# Reshaping a nanobody against a RelE/ParE family toxin

A phenylalanine on a strand near the target's N-terminus lies beside nonpolar side chains from two helices, forming a greasy patch bordered by charged residues. The target is a type II toxin-antitoxin system toxin of the RelE/ParE family, from Alphaproteobacteria, possibly one domain of it. The binder is a 124-residue nanobody.

Target: MTRALKFRPAARRNVKRLAVFLGEAPESIADALIRKLENETDRLRRTPFIGRPLRDTPLREWITRYGRSAYVIRYTVSDKAVTIVRLWHGKENRPR

Starting nanobody: QVQLVESGGGLVQAGGSLRLSCAASGRTISNYSMGWFRQAPGKEREFVAAIKSRDGSTYYADSVKGRFTISRDNAKNTVYLQMNSLKPEDTAVYYCAAMLFSSTDLTEDYFDYWGQGTQVTVSS

The two are predicted to dock like this:
Amino acid sequence: MTRALKFRPAARRNVKRLAVFLGEAPESIADALIRKLENETDRLRRTPFIGRPLRDTPLREWITRYGRSAYVIRYTVSDKAVTIVRLWHGKENRPR
Amino acid sequence: QVQLVESGGGLVQAGGSLRLSCAASGRTISNYSMGWFRQAPGKEREFVAAIKSRDGSTYYADSVKGRFTISRDNAKNTVYLQMNSLKPEDTAVYYCAAMLFSSTDLTEDYFDYWGQGTQVTVSS
């Protein structure tokens, strides 16, 4: 059975911030990045244990690259869902 | 920013058909999962249909399956809802919505951009 893909409120805010950034980029670059990140979150939905576990938490992280930039996806896994907790551009300060 | 504008609503007799349009501007919607929601007076807004960005998969509320069809025309940056065999209980304001990153959860909380709505009234 395939797990659901969910986003916590903080991750929704992260996505909205990314959307503002993408609105400033050339459309072809923005389209490719959206497709890449959507593919990565879908990959985590299907193969959730590829991200490294974070010590002393139920969280995992998956780092993906697009061009010269890195994007970090922090998430949890249950039997029913993969939940995206944070998503950010690698040059941003890492959430605590 | 994506702006969404619905059109095509109106008054129709039961058993009739309408096609709603949702024109998007500001960005190309081909990367967005798109959905339709509706709200009847005195009721909560409910999911009607969605079309996913990646593979074009479609999803429908049980109450509209077999009668409504969602589709997308990327060249026109527009999403459609073909509504056939309309019933009085389909009377509502219909909203177009867009989701930046797809999720399997199609509740309204996951949709980032919303139109202003178009009224559909189905008379007996």

Numbering runs sequentially along each chain, without an antibody scheme. All structures and binding outcomes here are computational predictions from a model of the interface, not measurements. Each mutant carries swaps in the nanobody and is compared with the incumbent, the best design so far.

## Arg54→Leu/Leu100→Trp/Thr104→Trp

In CDR2, Arg54 forms a salt bridge with target Asp42. In CDR3, Leu100 rests against target Val15, Ala19 and Ile34, while Thr104 pairs its backbone with target Leu5. The mutant scores far below the incumbent. The model finds no reliable pose; the lost charge pair and the bulky tryptophans are both plausible causes.

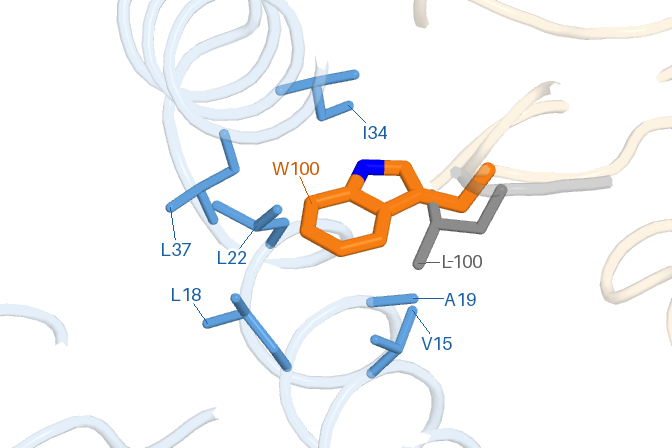
Leu100→Trp near target Val15, Leu18, Ala19 and Ile34, with the old side chain gray, the new one orange and target residues blue. Each close-up shows one of several predicted models, with close polar atoms joined by dashes; a bond that most other predictions lack is treated as absent in the text.

## Thr28→Lys/Leu100→Ile

Thr28, in CDR1, hydrogen-bonds to target Glu27, and Leu100 lies on the nonpolar patch. Predicted binding is about the same, so the incumbent stays. Lys28 only grazes the target, and Ile100 keeps just Ala19. New contacts from nanobody Gln1 and Tyr113 may compensate.

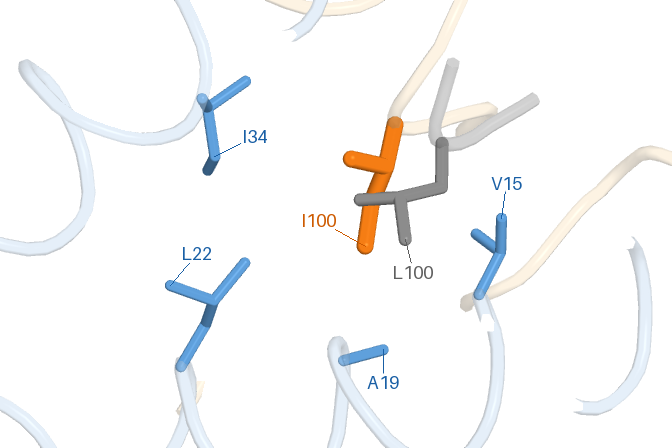
Leu100→Ile beside target Val15, Ala19, Leu22 and Ile34.

## Thr28→Asp/Ser102→Arg/Ser103→Gly

Thr28 bonds to target Glu27, Ser102 holds target Glu38 through backbone and side chain, and Ser103 touches target Phe7. This mutant is a poorer predicted binder. Its placement is uncertain, but aspartate could repel Glu27, arginine may be too long, and glycine may loosen the loop.

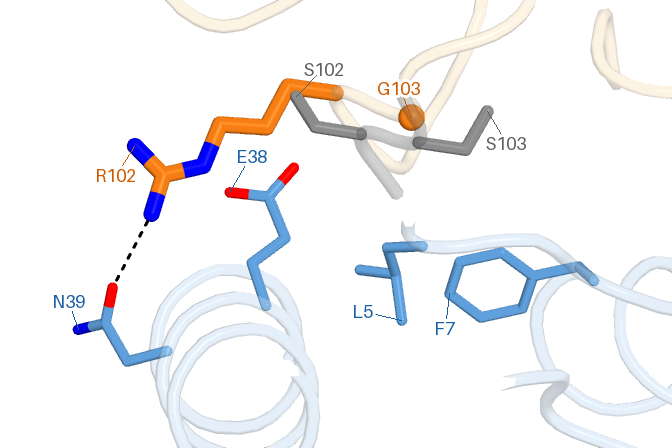
Ser102→Arg/Ser103→Gly with target Leu5, Phe7, Glu38 and Asn39.

## Asn31→Lys/Ser53→Gly

Nanobody Asn31 hydrogen-bonds to target Asp31 and touches Ile34; Ser53 bonds to target Glu38. The mutant scores level with the incumbent and is set aside. Lys31 lies against target Asp31 and Arg35 without a salt bridge, and Gly53 makes no lasting contact. The original side-chain bonds therefore seem dispensable.

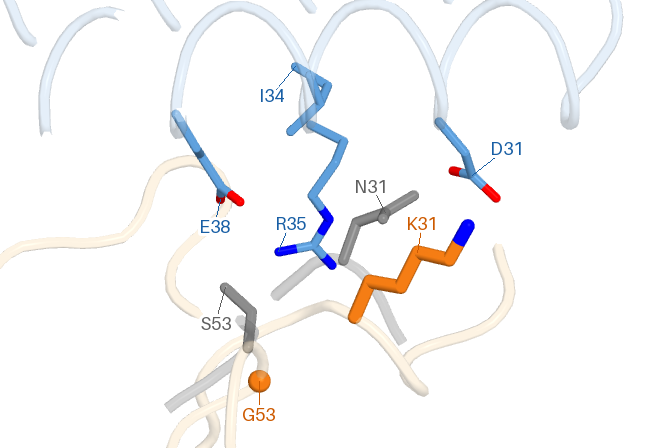
Asn31→Lys/Ser53→Gly facing target Asp31, Ile34, Arg35 and Glu38.

## Arg27→Glu/Asn31→Asp

Arg27 hydrogen-bonds to the backbone of target Leu22, and Asn31 to target Asp31. By the model, the mutant is far less likely to bind. No trustworthy pose emerges. Glutamate cannot donate arginine's hydrogen bond, and both new carboxylates probably face repulsion from target Glu27 and Asp31.

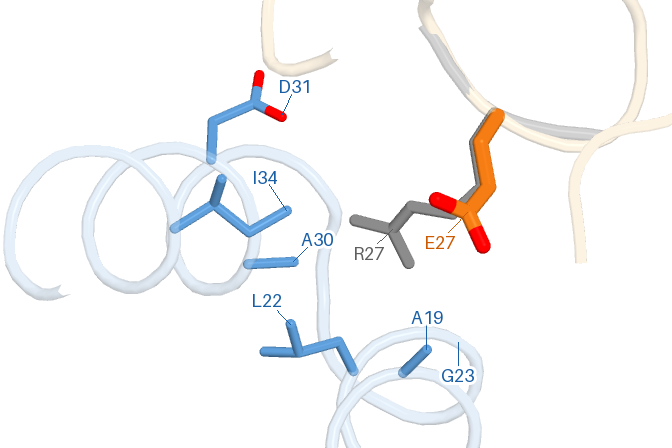
Arg27→Glu overlaid on the earlier design's pose, near target Leu22, Gly23 and Asp31.

## Ser33→Tyr/Phe101→Glu

Ser33 only brushes target Glu38, whereas Phe101 sits among target Phe7, Val15, Leu18, Ile34, Leu37 and Leu87. The result is a much poorer predicted binder, without a dependable pose. Burying a charge in this nonpolar pocket would be costly, though the tyrosine may also crowd the interface.

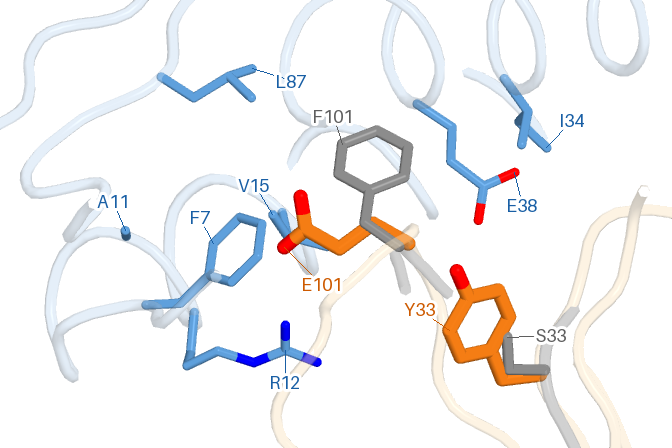
Ser33→Tyr/Phe101→Glu overlaid on the earlier design's pose, with target Phe7, Val15, Ile34 and Glu38.

## Ser53→Ile/Phe101→Tyr

Ser53 bonds to target Glu38, and Phe101 fills the pocket. This pair scores below the incumbent. The model cannot place it with confidence. Tyrosine's hydroxyl may lack a partner among the pocket's hydrocarbons, and isoleucine offers Glu38 nothing polar.

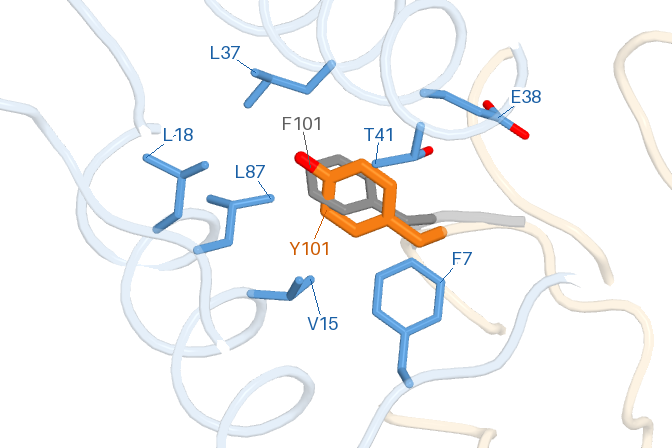
Phe101→Tyr among target Phe7, Val15, Leu37 and Leu87.

## Asn31→Lys/Ser103→Phe

Asn31 bonds to target Asp31, while Ser103 touches target Phe7. Predicted binding hardly moves, and the incumbent remains. Lys31 again forms no salt bridge. Phe103 spreads over target Phe7, Arg12 and Val15, but nanobody Tyr110 stops packing on Phe7 and Thr104 loses its backbone pairing, so gains and losses may cancel.

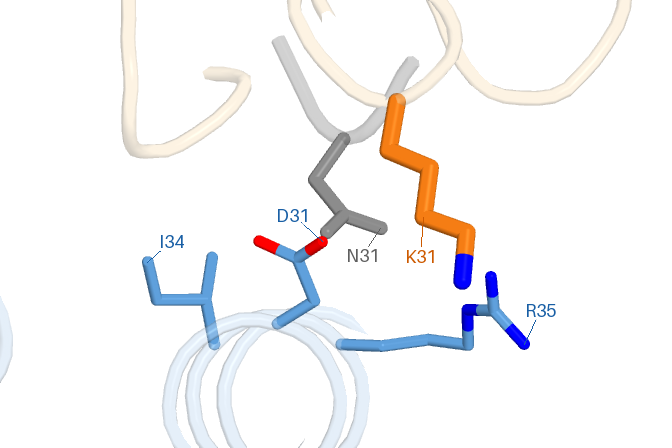
Asn31→Lys beside target Asp31, Ile34 and Arg35.

## Thr28→Asn/Phe101→Tyr/Asp105→Trp

Thr28 bonds to target Glu27, Phe101 occupies the pocket, and Asp105 skims target Leu5 and Lys6. The mutant falls far below the incumbent in score and has no settled pose. A second setback with Tyr101 strengthens suspicion of the buried hydroxyl, although neither mutant isolates it.

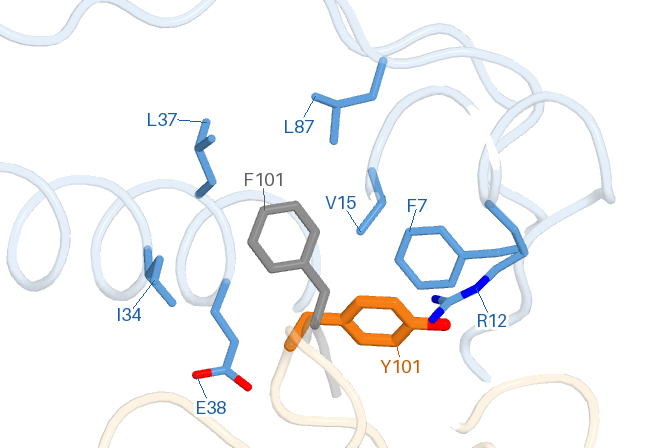
Phe101→Tyr overlaid on the earlier design's pose, amid target Phe7, Val15, Ile34 and Leu37.

## Arg54→Tyr/Asp112→Gly

Both old residues form salt bridges, Arg54 with target Asp42 and Asp112 with target Arg12. The model rates this mutant far less likely to bind. Its pose is unresolved, plausibly because complementary charges vanish from opposite edges of the site.

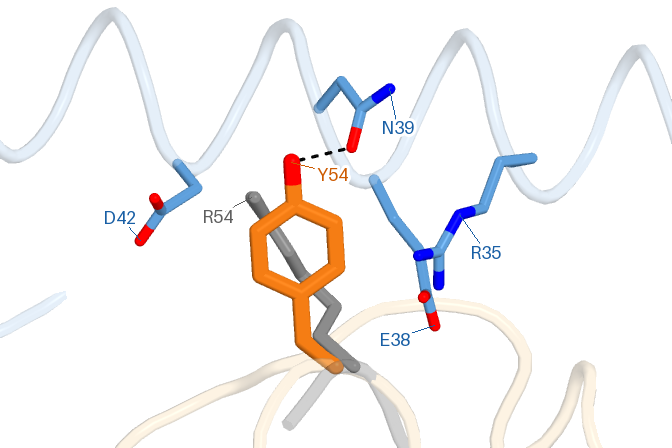
Arg54→Tyr near target Arg35, Glu38, Asn39 and Asp42.

## Arg54→Thr/Ser102→Val/Ser103→Leu

Arg54 and Ser102 engage the helix bearing target Glu38 and Asp42, and Ser103 meets target Phe7. The mutant scores below the incumbent, with no convincing pose. The salt bridge is again impossible, and branched valine may fit poorly against Glu38. Size alone is a weak explanation at 103, which has tolerated phenylalanine.

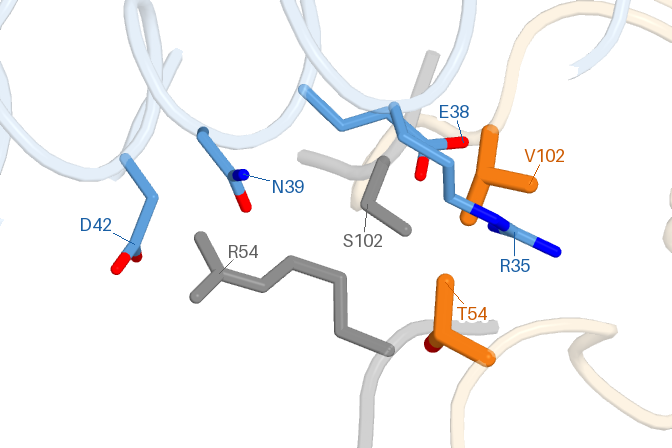
Arg54→Thr/Ser102→Val alongside target Glu38, Asn39 and Asp42.

## Thr28→Arg/Phe101→Thr

Thr28 bonds to target Glu27, and Phe101 reaches into the pocket. A poorer predicted binder results, its position uncertain. Since lysine has been tolerated at 28, the likelier cause is Thr101, which is short and partly polar.

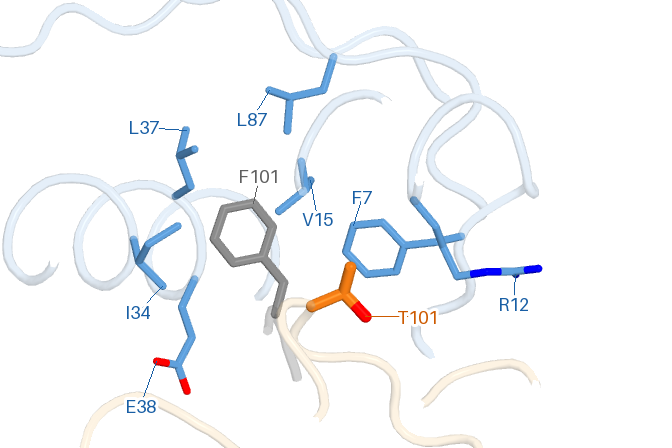
Phe101→Thr with target Phe7, Val15, Ile34, Leu37 and Leu87.

## Ser53→His/Ser102→Ala

Both serines hydrogen-bond to target Glu38. The mutant scores above the incumbent and replaces it. His53 retains a bond to Glu38, Ala102 keeps the backbone bond and packs against that residue, and nanobody Asn31 gains a bond to target Arg35. A small side chain apparently suffices at 102, though the swaps' contributions cannot be separated.

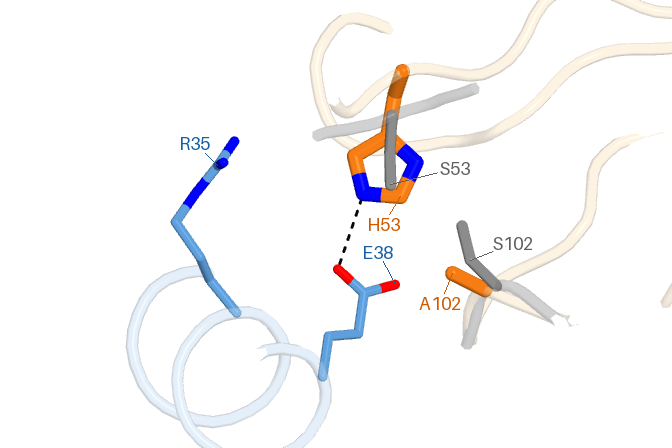
Ser53→His/Ser102→Ala beside target Arg35 and Glu38.

## Asn31→Val/Phe101→Leu

In the new incumbent, Asn31 bonds to target Asp31 and Arg35, and Phe101 contacts target Phe7, Val15, Leu37, Glu38, Thr41 and Leu87. This mutant is a better predicted binder, and both swaps carry forward.

Val31 packs against target Asp31, Ile34 and Arg35, while nanobody Ser30 picks up a bond to Asp31. Leu101 keeps Phe7, Val15, Leu37 and Glu38 and adds a backbone bond to target Arg12. Unlike glutamate, tyrosine and threonine, leucine is wholly nonpolar, suggesting that the pocket needs hydrocarbon more than an aromatic ring.

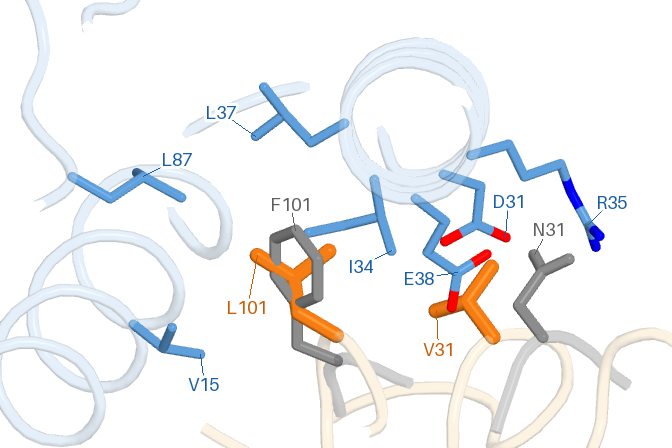
Asn31→Val/Phe101→Leu with target Val15, Asp31, Ile34, Arg35 and Leu37.

## Lys52→Leu/Ala102→Ser/Thr104→Glu

Lys52 has no steady target contact, Ala102 now only grazes the target, and Thr104 pairs with the backbone of target Leu5. By the model, the mutant is more likely to bind, and it becomes the incumbent.

The restored Ser102 bonds to target Glu38 through backbone and side chain, perhaps outweighing the bond His53 loses there. Glu104 preserves the strand pairing, and nanobody Arg27 gains bonds to the backbone of target Leu22 and Ala25. Leu52 makes no steady contact either, leaving its role unexplained.

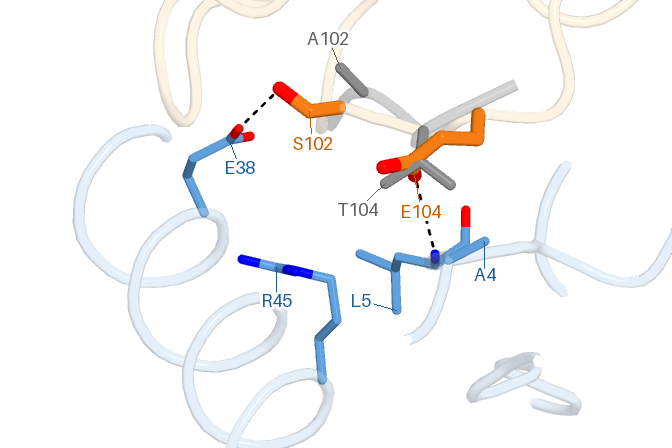
Ala102→Ser/Thr104→Glu near target Ala4, Leu5, Glu38 and Arg45.

## Gly26→Pro/Asp112→Glu

Gly26 lightly touches target Glu27, and Asp112 bridges target Arg12 and Lys16. The score is essentially unchanged, so neither swap is kept. Pro26 stays peripheral, while Glu112 keeps the Arg12 salt bridge and packs on target Lys16 and Ala19. Nanobody Arg27 trades its backbone bonds for a salt bridge to target Asp31, apparently an even exchange.

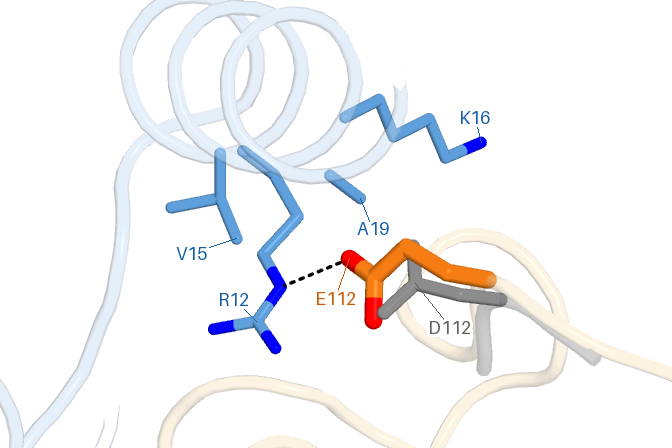
Asp112→Glu with target Arg12, Val15, Lys16 and Ala19.

## Asn31→Val/Lys52→Leu/Ser53→His/Phe101→Leu/Thr104→Glu

These net swaps define the best design, which scores far above the start and has a confidently predicted interface.

Final nanobody: QVQLVESGGGLVQAGGSLRLSCAASGRTISVYSMGWFRQAPGKEREFVAAILHRDGSTYYADSVKGRFTISRDNAKNTVYLQMNSLKPEDTAVYYCAAMLLSSEDLTEDYFDYWGQGTQVTVSS

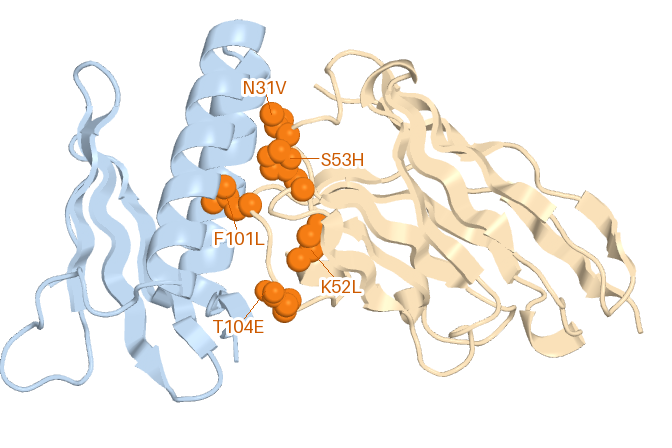
The final complex, with the target pale blue, the nanobody pale orange and side chains that differ from the start as orange spheres.

## What this target wants from a binder

The predictions favor a nonpolar center, with binder Leu100 and Leu101 covering target Phe7, Val15, Leu18, Ile34 and Leu37, and Val31 adjoining them at Ile34. Around it, they favor a small binder residue at 102 and histidine at 53 against target Glu38, backbone pairing between position 104 and target Leu5, and Tyr110 on target Phe7. At the rim, they favor matched charges: binder Arg54 for target Asp42, and an acid at 112 for target Arg12 and Lys16. Binder Arg27 supplies hydrogen bonds to the target backbone around Leu22.

The modelled results argue against polar groups at binder position 101, larger side chains at 102, tryptophan at 100 or 104, acids in CDR1 near target Glu27 and Asp31, and loss of the rim salt bridges. Because every mutant combines swaps, each preference remains an inference.